# Side-chain changes in a minibinder against a DUF3168 protein

The target was a DUF3168 domain-containing protein from Micrococcaceae.

Target sequence: MDADLELFLTGFIRSELALIGTPVTQGVFVSNAFPADARPKLVVVMDNGGPSTSIITSQPSVGITVMAGDDPSQGAEAKELARLVKMIVKDSARADPGNPVAAVLNSSGPFRITEEGGQPSYYLTFELAVVGQPFE

Starting binder: MELIEKYEKAMIEYYKQGDDDRAGLYAALIIIAEVYENGVDDSENIPYLIEKGKEQYKVFKKYLEENQ

The predicted pose of the binder on its target:
Amino acid sequence: MDADLELFLTGFIRSELALIGTPVTQGVFVSNAFPADARPKLVVVMDNGGPSTSIITSQPSVGITVMAGDDPSQGAEAKELARLVKMIVKDSARADPGNPVAAVLNSSGPFRITEEGGQPSYYLTFELAVVGQPFE
Amino acid sequence: MELIEKYEKAMIEYYKQGDDDRAGLYAALIIIAEVYENGVDDSENIPYLIEKGKEQYKVFKKYLEENQ
């Protein structure tokens, strides 16, 4: 049984954004897939995979896209949301002992990216050490 | 990498002997070695890594029993 890293991270991010409870963190749609319809604020978590490093560990790369605002001049909100998401993920290894993240090995961003429709968007990358089902 | 392989071997050997306590500790050592070899110095996280290892050993044991 593989650890579902996207399930853990989306749940953890959603919960931590709610706890912060500021205007920038309200109304954020957190998912492991881009929705078909536009959302005012969006965090998409993608497990890009990575090598197994032992029977019980692996080192996946995770990419997170953060979008907010409704025109390119509103980039400050998206950038602030991305910085908060980065902070949240960097501390995820200390979430409840049952979580799959053993360590955040590296993190990068937020990097401004271009999206269709011009919604301000930032990208984060993480290299993680993850425990999970070792059997592929 | 050689250290992680050593701990894997020990975990499997203690599993075969029915020594779940030692097998679980070696699973924890695999995780700690993984984190350490990647240059992460987070001594405050060690207790969480130990618990992760013990839990992951239980998952590993269950997988082996289901696939024997």

Every structure and every effect on binding described here was predicted by computation, not measured.

## Helices 2 and 3

Round 1 tried E51D+F60Y, and computed binding was essentially unchanged, so the starting design remained the incumbent. Binder E51 had only grazed target P97, and the shorter aspartate found no lasting partner. Binder F60, also in helix 3, had rested against target I55 and F135, whereas tyrosine kept only I55.

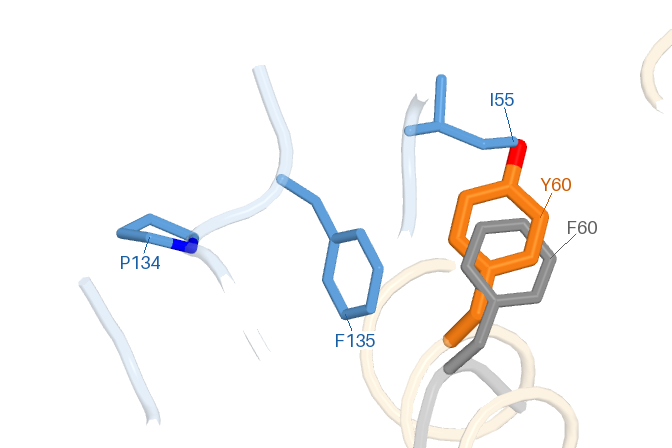
F60Y beside target I55, P134 and F135, with the old side chain gray, the new one orange and target residues blue. Here and below, any dashes link polar atoms that lie close in one sampled model; only those that persist from model to model count as bonds in the text.

In round 2, A27M+V35F+D42E was predicted to bind far worse. The variant could not be placed reliably. In helix 2, binder V35 had lain against target A103, and binder A27 had brushed target I56, while the binder's loop residue D42 had no steady partner. Larger side chains may have crowded the helix face, but no substitution was tested alone.

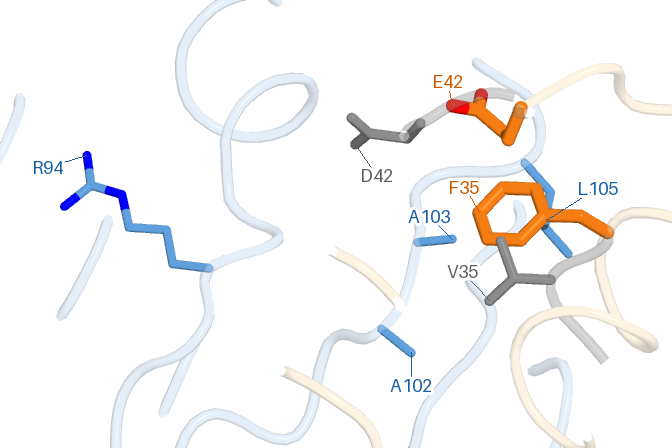
V35F and D42E with target R94, A102, A103 and L105.

With K52Y+Y63L in round 3, the modelled interaction got weaker. Binder K52 had hydrogen-bonded to the backbone of target A93 and V101; tyrosine bonded to that of N99 and P100 instead. Leucine at binder position 63 left target F135 for Q133 and P134. The binder also lost its E44 salt bridge to target R94 and the contacts of its N45 and L49 with target A102, suggesting that helix 3 sat differently.

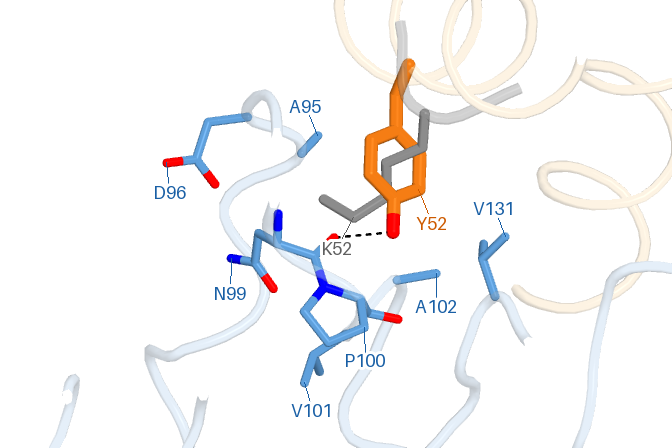
K52Y among target A95, N99, P100, V101, A102 and V131.

Round 4 brought I30V+Q56D, and computed binding fell steeply. Both original residues had touched target I56, and binder Q56 had also hydrogen-bonded to the backbone of target G132. No dependable complex emerged. Both substitutions shortened the side chain, and aspartate lacks glutamine's donor amide, so either might have loosened the hold on these loops.

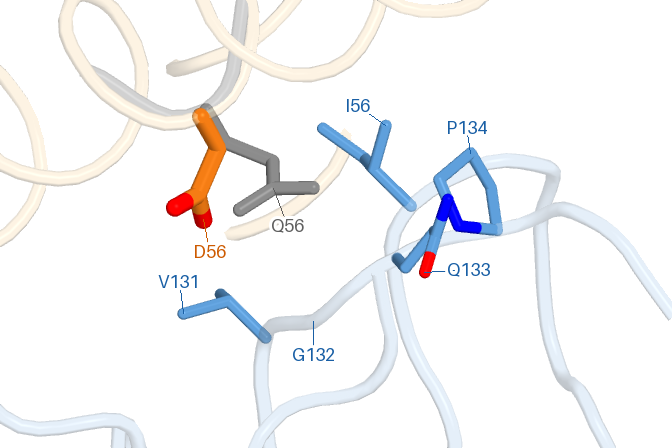
Q56D, laid onto the incumbent's pose, near target I56, V131, G132 and Q133.

## Around the target's T53–T57 loop and the ends of helix 3

The pair I4S+I31M in round 5 was disfavored by the calculation. Binder I4, in helix 1, had skimmed target T53 and S54, while binder I31 had made hydrophobic contact with target I56 and V131. The variant's placement was uncertain, so its contacts could not show which change mattered.

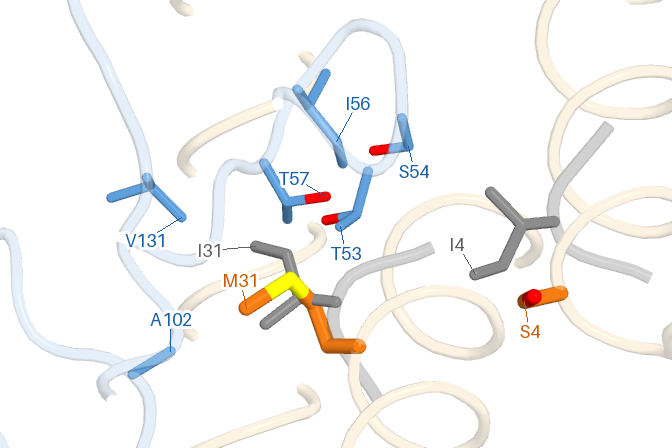
I31M and I4S with target T53, S54, I56 and V131.

Round 6, I30Y+E34Y+E44D, was predicted to be very harmful. Binder E34 had hydrogen-bonded to target T53 and Q59, one turn from where binder I30 met target I56. Two tyrosines may have been too bulky there, and shortening binder E44 may have cost its salt bridge, but there was no trustworthy model to check.

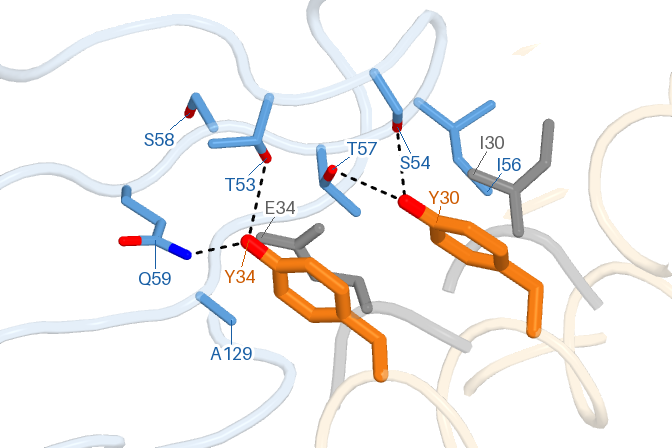
E34Y and I30Y facing target T53, I56, T57, Q59 and A129.

I4K alone, in round 7, was predicted to be harmless and was not kept. Lysine replaced a glancing contact with a hydrogen bond to the backbone of target T53. Such a bond at the rim competes with water, which may be why it brought no clear gain.

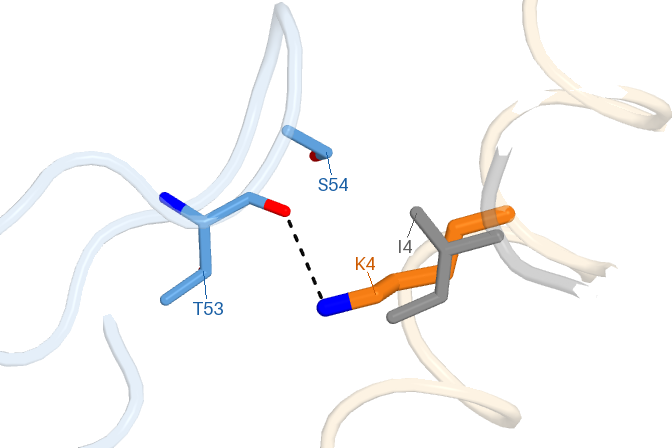
I4K next to target T53 and S54.

Round 8 combined N45D+Y63F, and computed binding went down. Binder N45 had hydrogen-bonded to the backbone of target A102, and binder Y63 had leaned on target F135. Aspartate cannot donate to a backbone carbonyl, and phenylalanine lacks tyrosine's hydroxyl, but with the pose unresolved neither explanation could be singled out.

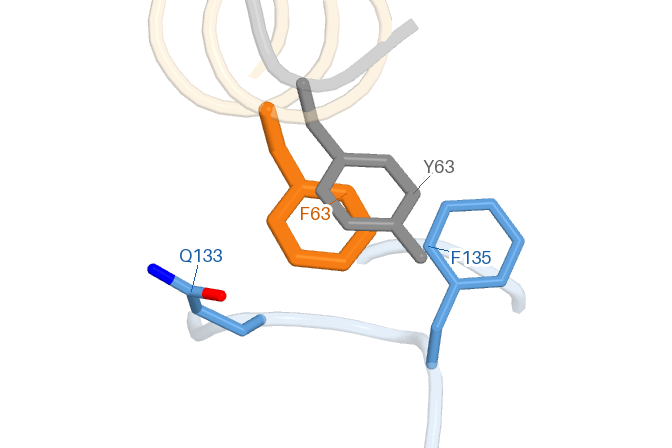
Y63F beside target Q133 and F135.

When round 9 tested I31M by itself, the modelled interaction held level and the incumbent stayed. Methionine kept target I56 and V131 and added T57. Elsewhere, gains at binder M11 and Y48 came with losses that included the E44 salt bridge. This suggested that the setback in round 5 came from I4S or from the combination.

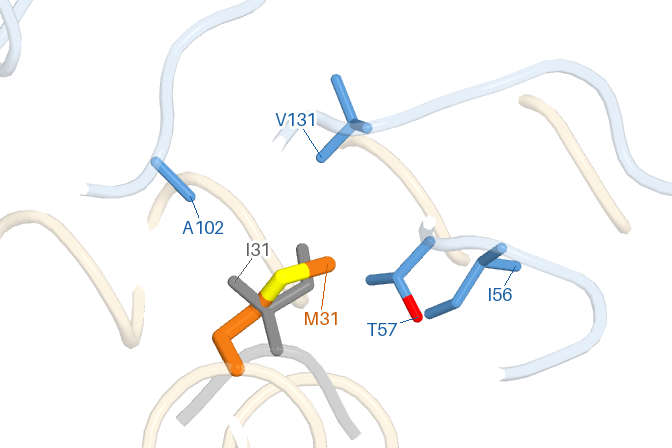
I31M with target I56, T57, A102 and V131.

In round 10, E34H+E44W was predicted to bind about as well as the incumbent, which it did not replace. Histidine preserved the hydrogen bonds to target T53 and Q59 and reached A129. Tryptophan gave up the bridge to target R94 without finding another partner, while binder D42 paired with target K90. The R94 bridge therefore looked replaceable.

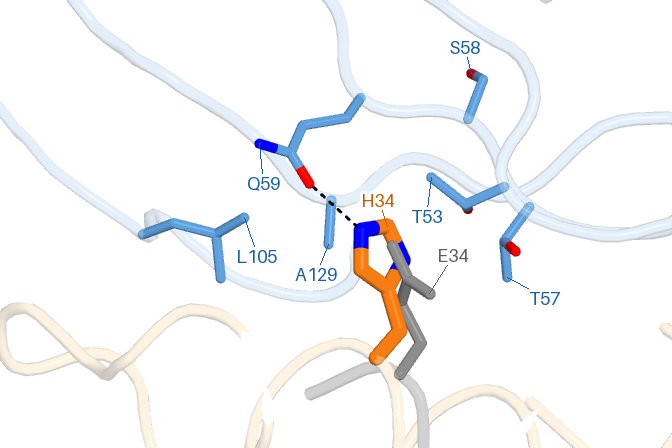
E34H among target T53, T57, Q59, L105 and A129.

Round 11 made the single substitution E34L, and computed binding went up, giving a new incumbent. Leucine surrendered the hydrogen bonds to target T53 and Q59 and settled against T53, T57 and A129. Those threonines and the alanine all offer methyl groups, so a medium-sized hydrophobe plausibly suited the patch better than a carboxylate that had to shed water. Binder M11 and F60 also gained contact with target I56, although binder I31 lost it, and binder E44 and N45 lost their polar links.

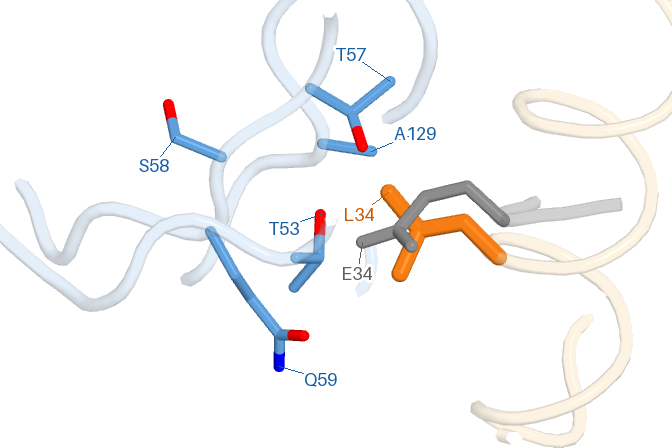
E34L with target T53, T57, Q59 and A129.

## Target F135 and the A102–S107 strand

L49G+Y63W, built on that design in round 12, was favored by the calculation and carried forward. Glycine nearly abandoned the leucine's contact with target A102, which binder I31 now took up, and binder D41 reached target N106. Tryptophan stayed against target F135, as tyrosine had. The broader ring may have covered it better, or removing the leucine may have let the binder settle closer; the two effects were not separated.

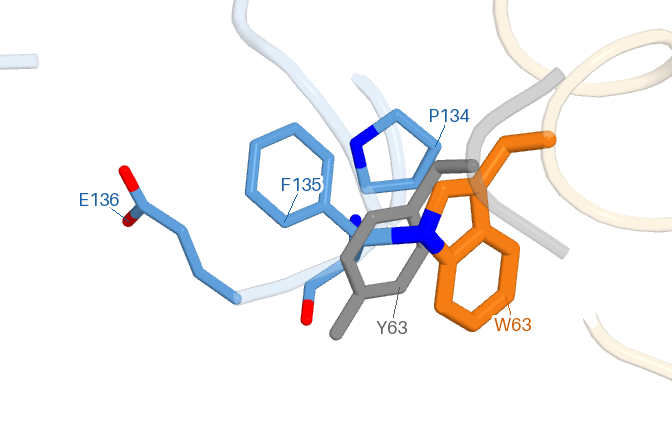
Y63W beside target P134, F135 and E136.

Round 13 added I4K+V35I+V59K; the modelled interaction got stronger, and this became the incumbent. Binder V35 had by then been only lightly touching target A103 and L105, and isoleucine, one carbon larger, made firmer contact with A103. Binder K4 lay against target T53, and binder K59 just reached target Q133 and F135, where valine had had no steady contact. Filling a small gap at position 35 was a plausible reason, though I4K had been neutral only in an earlier background and either lysine could have contributed.

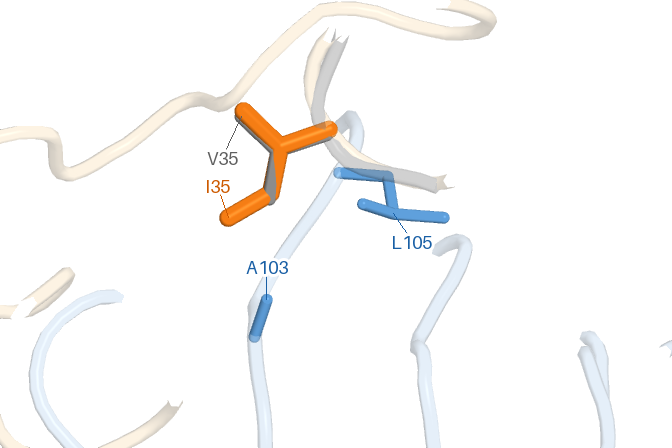
V35I facing target A103 and L105.

A27M+I35V+N45P in round 14 was strongly disfavored by the calculation. No convincing binding mode remained. Valine reversed the enlargement opposite target A103, while proline removed the side chain that now hydrogen-bonded to target D91 and may have disturbed the start of helix 3. A27M had also featured in round 2, which made it suspect without isolating it.

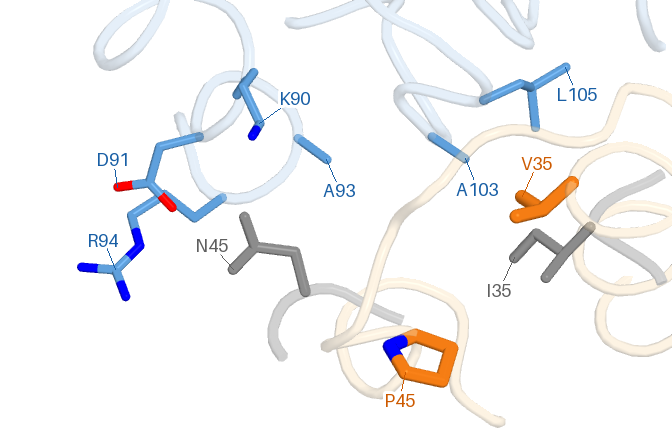
N45P and I35V, laid onto the incumbent's pose, near target D91, R94, A103 and L105.

With E8F+D41S+D42W in round 15, computed binding dropped sharply. Binder E8 had lain along target S54 and I55, hydrogen-bonding to the latter's backbone. Binder D41 had tied its loop to the target strand through a main-chain bond with target V104 and hydrogen bonds to target S107. Disrupting these anchors probably outweighed any relief from removing binder D42's negative charge near target D91, though the new arrangement was too uncertain to read.

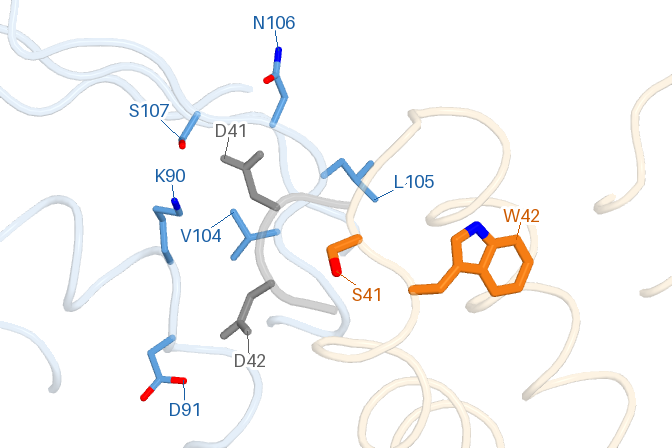
D41S and D42W, laid onto the incumbent's pose, with target K90, D91, V104, N106 and S107.

## The target's N99 loop and T53 patch

Round 16 tried I35M+K52L, which was predicted to bind much worse. Binder K52 had stretched across target N99, V101, A102 and V131 and hydrogen-bonded to the N99 backbone. Leucine offers neither that reach nor a side-chain donor, and methionine may have fitted target A103 less neatly than isoleucine. No reliable structure was available to distinguish these ideas.

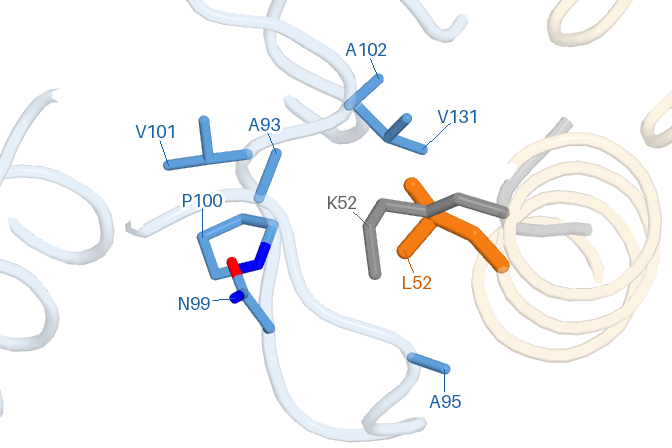
K52L among target N99, V101, A102 and V131.

In round 17, Y48Q+K52F left the modelled interaction far weaker. Glutamine removed the binder ring that had rested on target A93 and R94, and phenylalanine removed the lysine's amine. The variant found no well-defined position. Every replacement of binder K52 had accompanied a loss, suggesting a preference for lysine, though each came with another substitution.

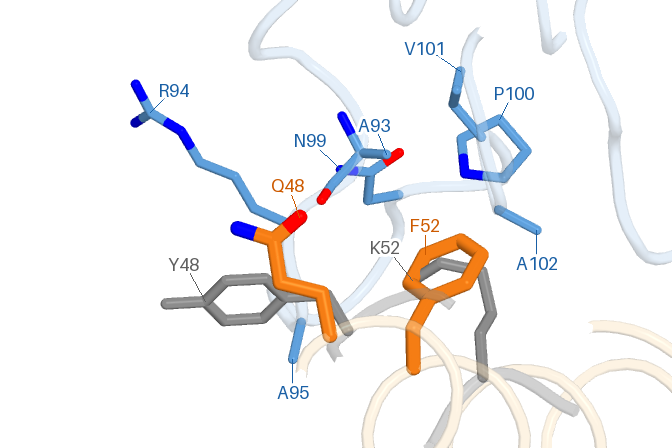
K52F and Y48Q with target A93, R94, N99, V101 and A102.

M11L+L34A, in round 18, was predicted to be severely harmful. Leucine at binder position 11 lost the methionine's contact with target I56, as did binder F60. Alanine at position 34 no longer covered target T53 and T57 and merely grazed Q59, L105 and A129. Both changes thinned the hydrophobic cover of the same target loop, the likely cause of the decline.

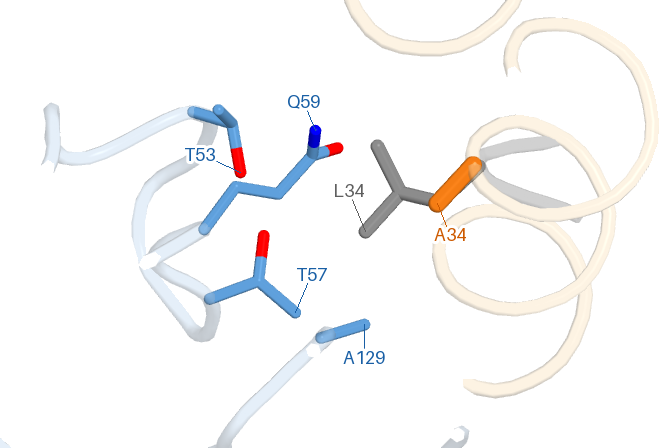
L34A opposite target T53, T57, Q59 and A129.

## The whole interface

The best design was the incumbent from round 13, carrying I4K+E34L+V35I+L49G+V59K+Y63W. It was predicted to bind far better than the start, with a confidently modelled interface.

Final binder: MELKEKYEKAMIEYYKQGDDDRAGLYAALIIIALIYENGVDDSENIPYGIEKGKEQYKKFKKWLEENQ

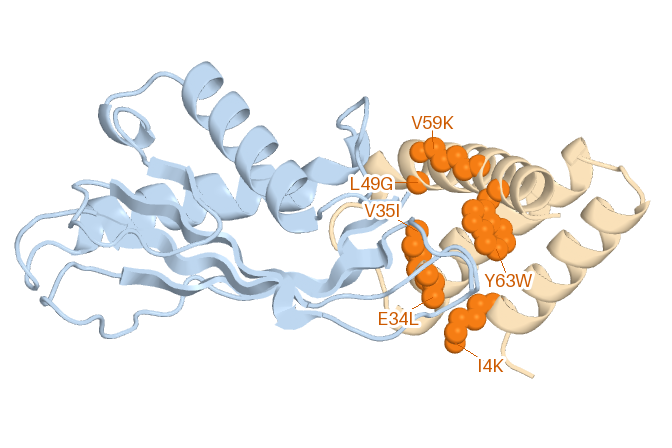
The final complex, with the target pale blue, the binder pale orange and side chains that differ from the start as orange spheres.

The predictions favored hydrophobic cover for the target's T53–T57 loop, supplied by binder M11, I30, L34 and F60. The clearest evidence was at position 34, where leucine alone improved on glutamate despite forfeiting hydrogen bonds. The favored design also placed isoleucine at 35 against target A103, tyrosine at 48 against target A93 and R94, tryptophan at 63 against target F135, and glycine at 49, although each was tested only in combination.

Around that surface, the calculation favored keeping polar side chains that reached the target's backbone: binder E8 to target I55, binder D41 to target S107, binder K52 to target N99, and binder Q56 to target G132. The salt bridge from binder E44 appeared dispensable, and position 31 tolerated methionine.

The predictions disfavored combinations that replaced those polar anchors, that shortened binder positions 11 and 34 together, or that loaded helix 2 with methionine at 27, tyrosines at 30 and 34, or phenylalanine or methionine at 35. On that helix, they favored medium-sized aliphatic side chains at 30, 34 and 35.